# Reshaping a minibinder for a diphthamide synthase domain

A lone tryptophan sits on a helix at this binding site, among histidines, charged loops and hydrophobic side chains. The target is a diphthamide synthase domain-containing protein from Flavobacteriaceae, and the binder is a helical miniprotein of 65 residues. Every structure and binding outcome here is a computed prediction, not a laboratory measurement.

Target sequence: MKSTAAVLWTGGKDCALAFYKAQKKGYNITHLVTFTPESPDFKAHNLALIQKQVDVIGLPHLLLTVKAPMQESYENNITTLKKQYQIDTLITGDIDEVQNHDNWIEKCCQKSGMLVYNPLWKKNRNELLNQLISEGFKIIFSLVKKPFFNQDWVGKVIDTAIIDDLKKLNIDICGENGEYHTMVLNAPFFSKELKIDSYTITEHEHYFYLNKQLTTS

Starting binder: NEEIVEEMEEELSINIPYLDDEQREEAEKLIEAAKNTTDPEEAQELYKEFKDVILFGVIMWKQFK

Backbone model:
Amino acid sequence: MKSTAAVLWTGGKDCALAFYKAQKKGYNITHLVTFTPESPDFKAHNLALIQKQVDVIGLPHLLLTVKAPMQESYENNITTLKKQYQIDTLITGDIDEVQNHDNWIEKCCQKSGMLVYNPLWKKNRNELLNQLISEGFKIIFSLVKKPFFNQDWVGKVIDTAIIDDLKKLNIDICGENGEYHTMVLNAPFFSKELKIDSYTITEHEHYFYLNKQLTTS
Amino acid sequence: NEEIVEEMEEELSINIPYLDDEQREEAEKLIEAAKNTTDPEEAQELYKEFKDVILFGVIMWKQFK
Repeated sequence: MKSTAAVLWTGGKDCALAFYKAQKKGYNITHLVTFTPESPDFKAHNLALIQKQVDVIGLPHLLLTVKAPMQESYENNITTLKKQYQIDTLITGDIDEVQNHDNWIEKCCQKSGMLVYNPLWKKNRNELLNQLISEGFKIIFSLVKKPFFNQDWVGKVIDTAIIDDLKKLNIDICGENGEYHTMVLNAPFFSKELKIDSYTITEHEHYFYLNKQLTTS
Repeated sequence: NEEIVEEMEEELSINIPYLDDEQREEAEKLIEAAKNTTDPEEAQELYKEFKDVILFGVIMWKQFK
């Protein structure tokens, strides 16, 4: 039986690199999957922006609603992926443990027997960032947290100079502690580069984020 | 009930950077409900609900890296 896989797609650099690594490893990627609350407020990563990424990837996209209790909701959705869509492997961009939670997706896959591929798990942060650049990804900061960042970081492209600047901050340079979010504008598996015609930067108490307003231009 | 409320308040304080305004309001409402109940079973159910809100906020926040 040929293995079929879905990538958990959230719009950022981690899921995009995981997609790329799984593709290079020979996975048959058939779907993109996003777990979303009933009333999402994703700031810089609204579902419309994710849909634009899905369009240039060219795969079916599944938006699966999750609600309390969270583990049961994930488990039920994962069972649907396995039974209804014949997906046997989920590909994640997780790099490290989140507080006292081991890999959340692996936990939620145990009941159904869904396999999990975590190509970024416990990898060297500097190597991951440099691989994104060397493989031709175009990645911008979509959200940055105070006090490590000022608003000037929003919209900057990750390149080798930016990686050096990240190292000067007292943070996890891949943002594993939630220090920043990213949006992928181009990748080897995109059919074309995405462009943001206009945006504003919105300040929140704890962070700055790219607020892509609906524009006529 | 007092012990549960203390744990909820501490957990919220630790995780507040990962919550949006709606998630924070929901977590705070659950803490208030736990303060107002005298039923230990209800307090435990509110705590389970609270932990779910926190977990969801953390997972949703960190997925956009």

Each round makes changes to the parent sequence, the best design so far, and is compared with it. Changes always refer to binder residues.

## Round 1: V58E+M60H

Problem: What do polar side chains do at these helix 3 positions?

Solution: The design ranks lower. V58 originally grazes target V98 and Q99, while M60 skims target F35, P37, F42 and Y74. That largely greasy setting may disfavor polar groups, but the variant has no reliable pose to explain the result.

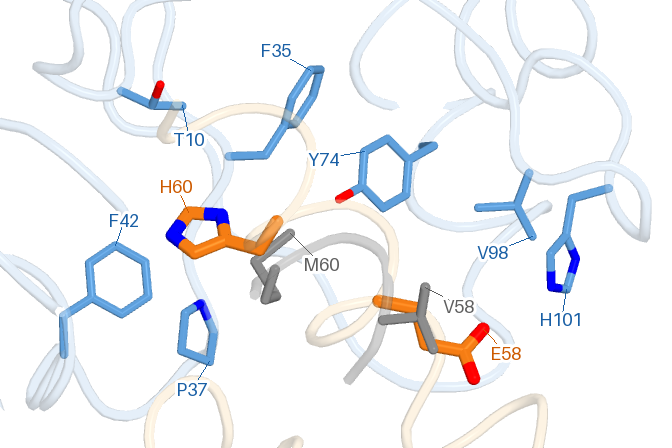
V58E and M60H near target F35, P37 and V98, with old side chains gray, new ones orange and target residues blue. Each close-up shows one of several predicted models, with close polar atoms joined by dashes; the description keeps to bonds found in a majority of the models.

## Round 2: N15E+D52K+Q63N

Problem: How do two charge changes and a shorter amide fare?

Solution: Computed binding goes down. N15 had a hydrogen bond to target Q99, and D52 one to the backbone of target M70; neither replacement holds a steady contact. N63 preserves the contacts with target T10, which points suspicion at the other changes.

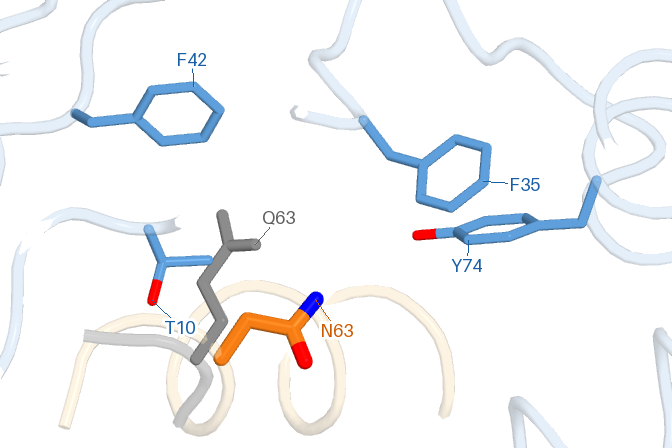
Q63N with target T10, F35 and F42.

## Round 3: F56I+K65R

Problem: Can isoleucine and arginine stand in for phenylalanine and lysine?

Solution: The variant is predicted to bind more weakly. Position 56 keeps target M70 but trades P37 and V66 for the site's tryptophan, W104. The terminal K65 had salt bridges to target D14 and E176, plus backbone hydrogen bonds to K13 and T182. R65 only brushes target H181, despite carrying the same charge.

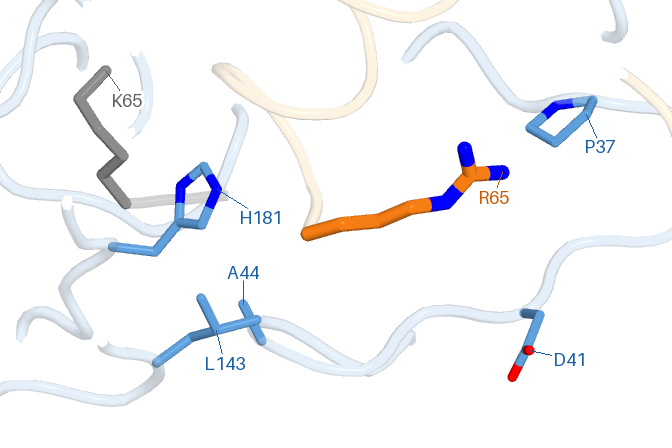
K65R with target A44, L143 and H181, the old binder overlaid on the new pose.

## Round 4: D20E+W61F

Problem: What follows from a longer acid and a smaller aromatic?

Solution: The modelled interface improves, and both changes enter the parent sequence. Loop residue D20 sat near the like-charged target D41. E20 instead rests against target F42 and K43, forming a salt bridge and a hydrogen bond with K43, a plausible source of the gain. F61 loses tryptophan's contact with target K145 and its hydrogen bond to G178, but still nestles among L143, H181 and Y207.

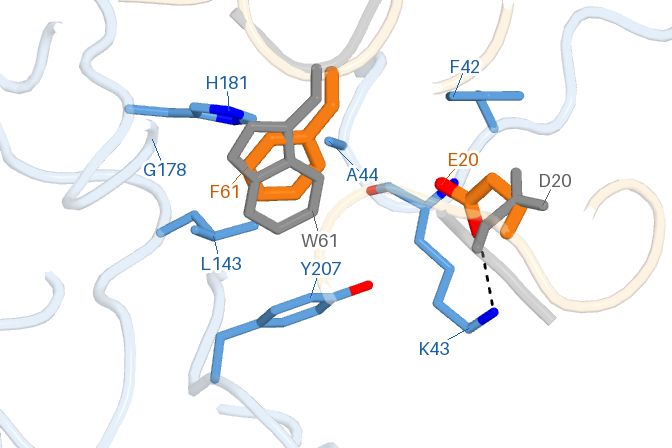
D20E and W61F with target F42, K43, L143, H181 and Y207.

## Round 5: D52N+F61Y

Problem: How does the interface take an amide at 52 and a hydroxyl at 61?

Solution: It deteriorates in the model. Y61 restores a hydrogen bond to the backbone of target G178 but loses Y207. N52 gives up aspartate's hydrogen bond to target M70 and its contact with P69, so either change could be responsible.

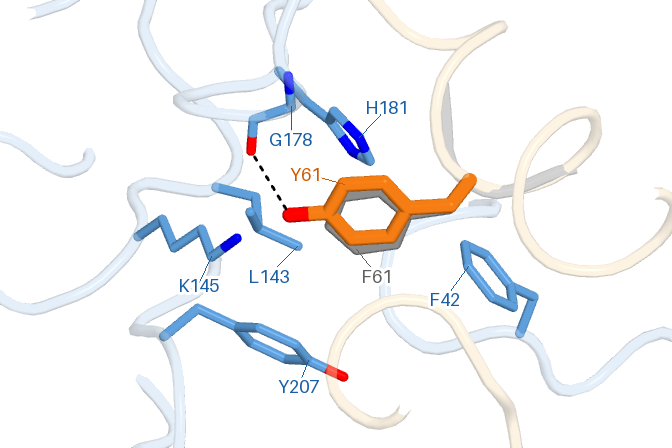
F61Y with target L143, G178, H181 and Y207.

## Round 6: L55I+F56Y

Problem: What happens with close relatives at neighboring helix 3 positions?

Solution: This pair ranks lower. I55 lies against target W104 as leucine did. Y56 retains target P37 and M70 but loses V66, perhaps because a hydroxyl suits this hydrophobic patch poorly.

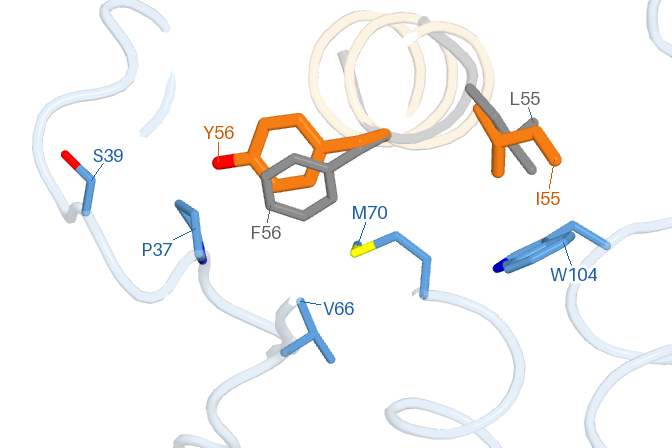
L55I and F56Y with target P37, V66, M70 and W104.

## Round 7: E20W+D21Y

Problem: Can aromatics replace the acids at the start of helix 2?

Solution: Predicted binding weakens. W20 still touches target F42 and K43, but without glutamate's salt bridge or hydrogen bond. D21 only skimmed target K43, and Y21 finds no stable partner. Binder D52 also loses hold of target M70.

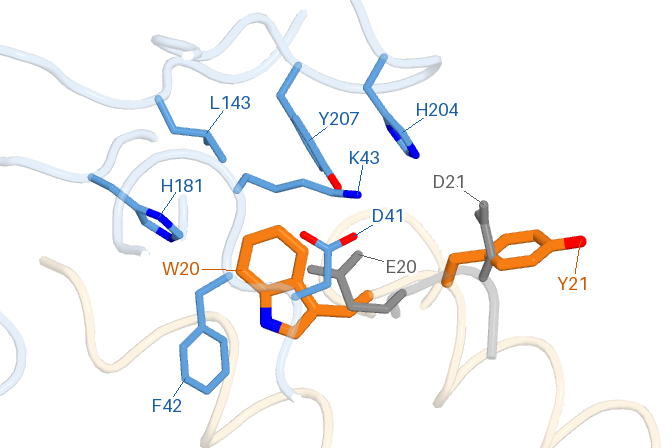
E20W and D21Y with target D41, F42, K43 and H204.

## Round 8: Y18W+D52Y

Problem: What do larger rings do on helices 1 and 3?

Solution: Computed binding drops. W18 spreads over target K145, N177 and G178 but forfeits tyrosine's hydrogen bond to the N177 backbone. Y52 leaves target P69 and M70, merely grazing Q71 and K107. The added surface apparently fails to repay the lost hydrogen bonds.

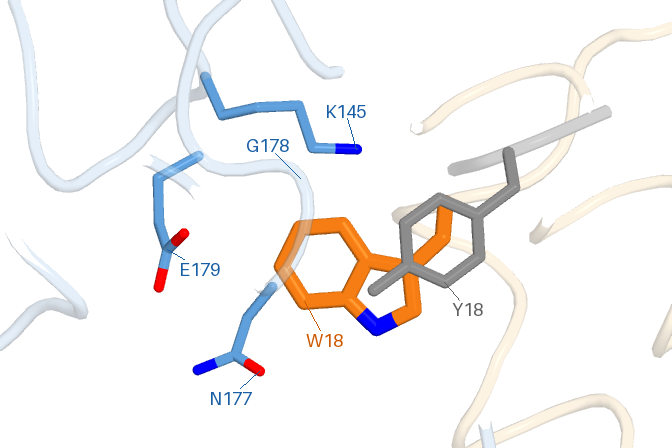
Y18W with target K145, N177 and G178.

## Round 9: I59L+M60F+F64Y

Problem: How does the end of helix 3 respond to these three swaps?

Solution: Predicted binding is about level, and the parent sequence stays. L59 adds target V98 to its W104 contact. F60 settles against target F35, T36, P37, F42 and V66, a region methionine only skimmed. Y64 keeps phenylalanine's contacts and adds a hydrogen bond to target H45. The contacts do not explain why no gain follows.

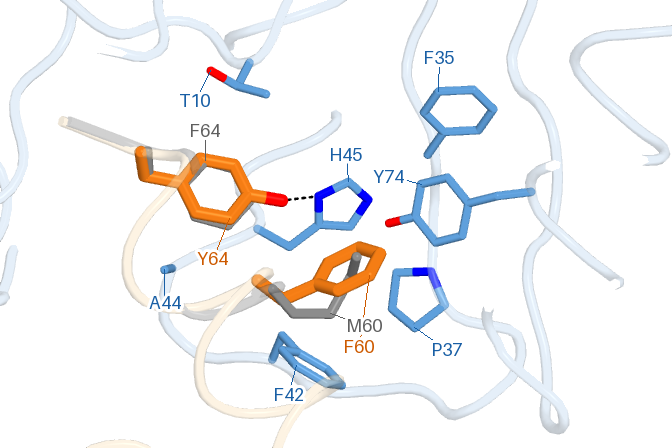
M60F and F64Y with target T10, F35, P37, F42 and H45.

## Round 10: N15K+M60L

Problem: What comes of lysine on helix 1 and leucine on helix 3?

Solution: The modelled interface deteriorates. K15 touches target Q99 without asparagine's hydrogen bond, and L60 firms up contact with target P37. Elsewhere, binder Y18 and E20 lose their hydrogen bonds to target N177 and K43, which may outweigh that packing.

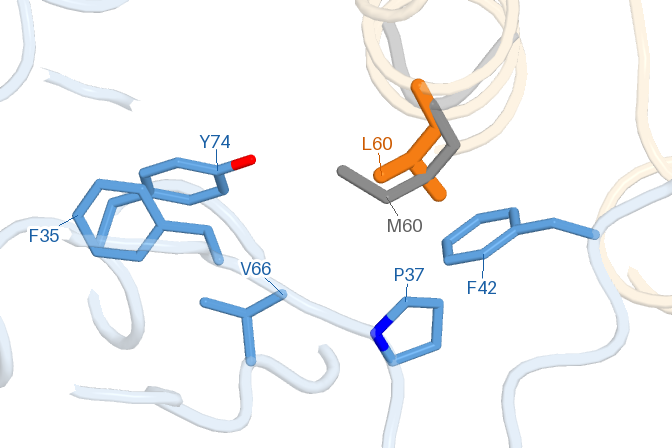
M60L with target F35, P37 and F42.

## Round 11: F61A+F64Q

Problem: Does the binder need these two phenylalanines?

Solution: Without them it is predicted to bind more weakly. A61 abandons target L143, G178 and Y207 and scarcely reaches H181. Q64 keeps the ring's neighbors and adds hydrogen bonds to target T10, A44 and H45, so the vacated space at 61 seems the likelier cause.

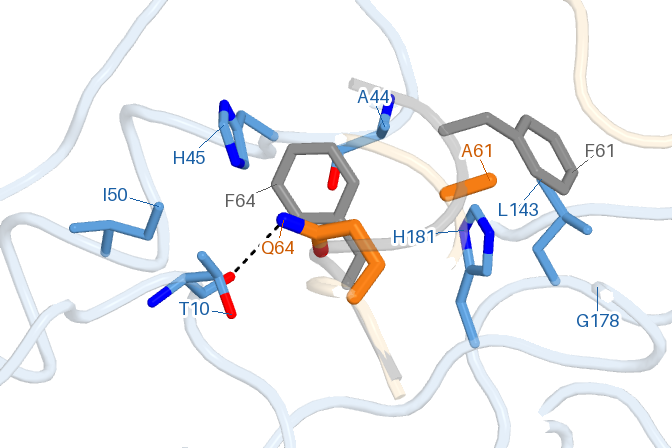
F61A and F64Q with target T10, H45, L143 and H181.

## Round 12: D52S+F64I

Problem: How do smaller side chains fare at 52 and 64?

Solution: The design ranks lower. S52 loses target P69 and M70, probably being too short to reach them. I64 holds target A44, H45, H181 and the backbone bond to T182, but no longer meets T10.

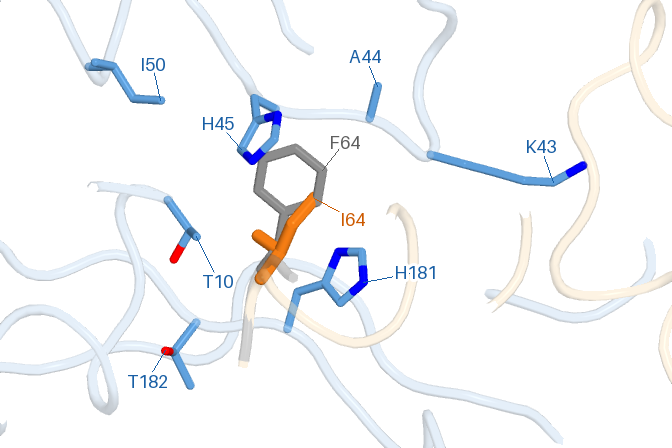
F64I with target T10, A44, H45 and H181.

## Round 13: L55K+M60L

Problem: What does a positive charge at 55 do alongside leucine at 60?

Solution: Computed binding goes down. K55 keeps leucine's contact with target W104 but sits near target K107, where repulsion is likely. L60 gains packing against target P37 and F42, while binder N15, Y18 and E20 lose hydrogen bonds.

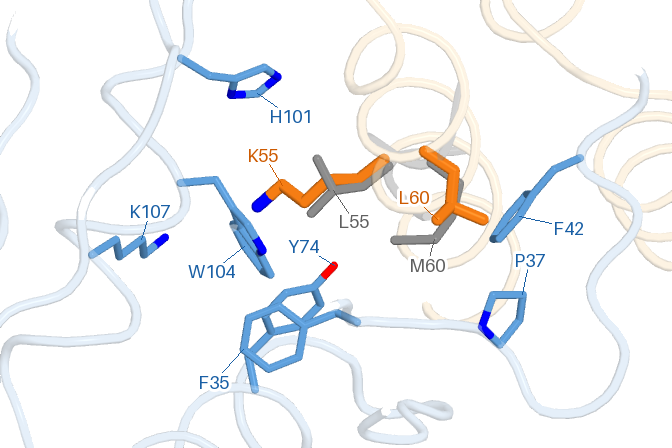
L55K and M60L with target P37, F42, W104 and K107.

## Round 14: E20Y+F64N

Problem: What if the loop gains a ring while helix 3 loses one?

Solution: Weaker binding is predicted. Y20 touches target F42, A44 and H181 but gives up K43. N64 retains only target H181, losing T10, A44, H45 and the backbone bond to T182. Both losses could matter.

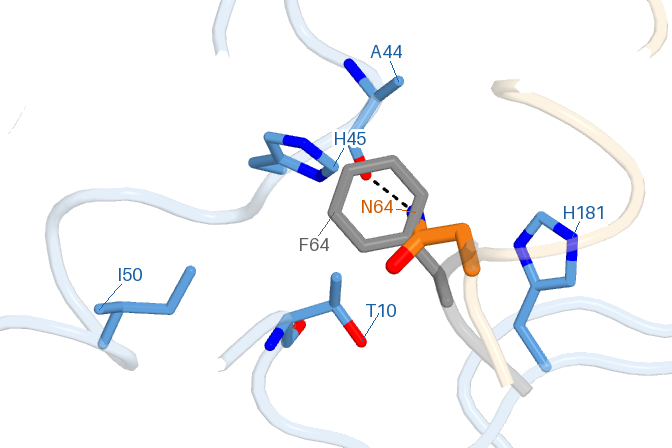
F64N with target T10, A44, H45 and H181.

## Round 15: E20M+K65N

Problem: Can neutral side chains do the work of these charged ones?

Solution: The modelled interface gets worse. M20 moves from target F42 and K43 to D41. N65 forms hydrogen bonds with target K13, D14, G175, E176 and T182, but cannot reproduce lysine's salt bridge to E176. Charge pairing seems valuable at one or both positions.

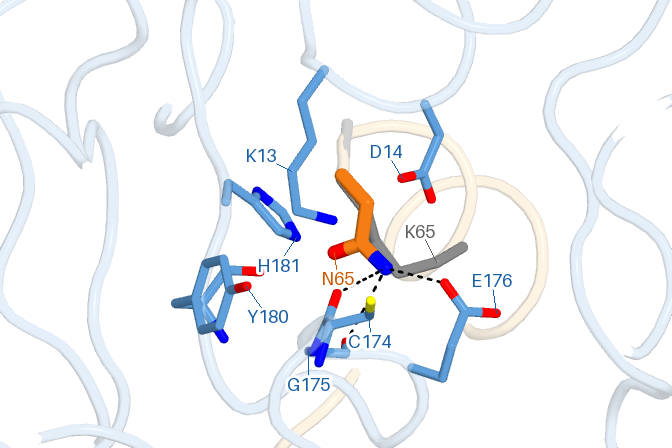
K65N with target K13, D14, G175 and E176.

## Round 16: P17S+D52Q+L55W

Problem: What do serine on helix 1 and two larger helix 3 residues bring?

Solution: The variant is predicted to bind more tightly and becomes the parent sequence. S17 keeps proline's contact with target H206 and now hydrogen bonds to K145. Q52 preserves the bond to the M70 backbone that K, N, Y and S all lost. W55 extends beyond target W104 to V98 and H101, plausibly burying more surface, though no change can take the credit alone.

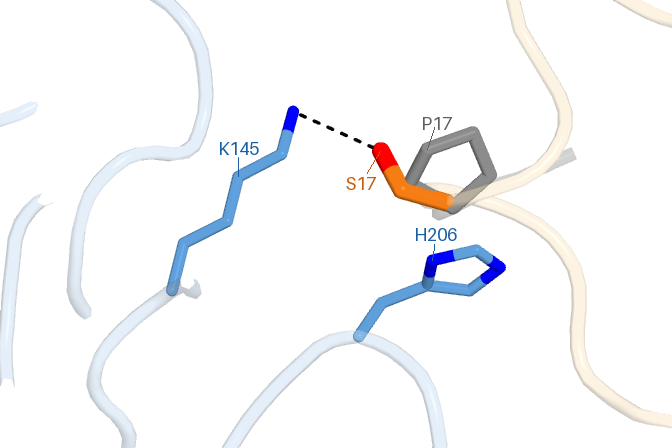
P17S with target K145 and H206.

## Round 17: F56M+Q63S

Problem: What is the effect of a flexible chain at 56 and a small one at 63?

Solution: Computed binding goes up, and both changes carry forward. M56 keeps target P37, V66 and M70 and adds K67, perhaps because it can bend along the patch. S63 sheds glutamine's packing against target T10 but keeps the backbone hydrogen bond. Binder E20, E22 and Q23 also pick up target P40.

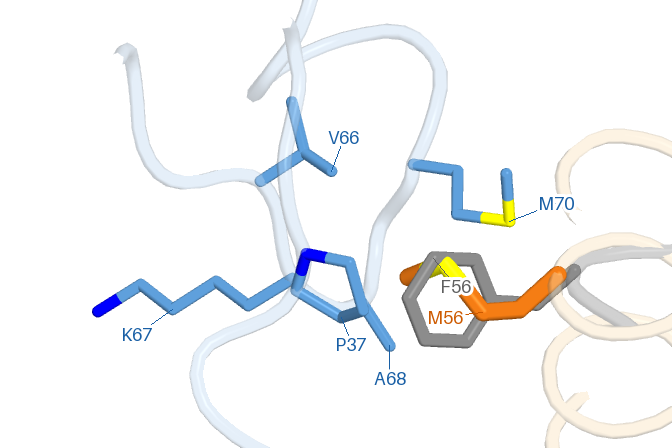
F56M with target P37, V66, K67 and M70.

## Round 18: E22K+Q23M+M60A

Problem: How do two helix 2 swaps combine with alanine at 60?

Solution: The design ranks far lower. K22 shifts from target P40 to D41, M23 loses P40 and F42, and A60 keeps F42 but loses P37. Binder E20 also loses its packing and hydrogen bond with target K43. A loosened grip on this whole loop may explain the large drop.

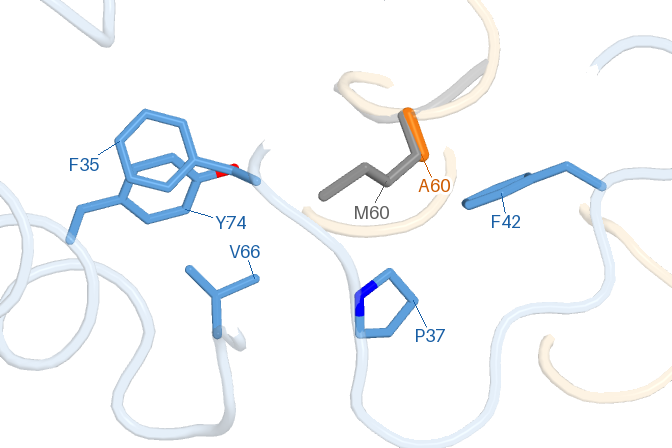
M60A with target F35, P37 and F42.

## The resulting design

The best design comes from round 17 and carries P17S+D20E+D52Q+L55W+F56M+W61F+Q63S. It ranks far above the start, with a confidently predicted interface.

Final binder: NEEIVEEMEEELSINISYLEDEQREEAEKLIEAAKNTTDPEEAQELYKEFKQVIWMGVIMFKSFK

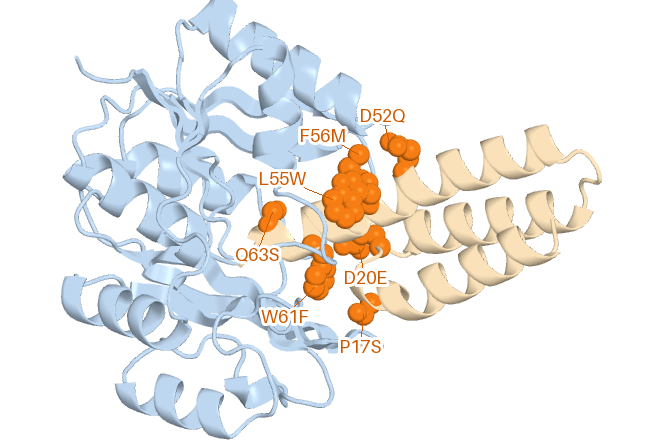
The final complex, with the target pale blue, the binder pale orange and side chains that differ from the start as orange spheres.

## What this target wants

The changes came in groups, so preferences at single positions are inferences. The predictions favor a largely hydrophobic helix 3: tryptophan at 55 across target V98, H101 and W104, an aliphatic residue at 59, and methionine at 56 against P37, V66 and M70. They also favor substantial nonpolar residues at 60 and phenylalanine at 61 and 64, both rings meeting target H181. Tyrosine at 64 appears tolerated, and serine suffices at 63.

Around that core, the predictions favor matched polar partners: binder E20 with target K43, K65 with D14 and E176, and Q52 with the M70 backbone. Binder N15, S17 and Y18 supply hydrogen bonds to target Q99, K145 and N177, while E22 and Q23 rest against P40.

The models argue against like charges near target D41 or K107, stripping the ring from 61, replacing E20 or K65, and trading established hydrogen bonds for bulk.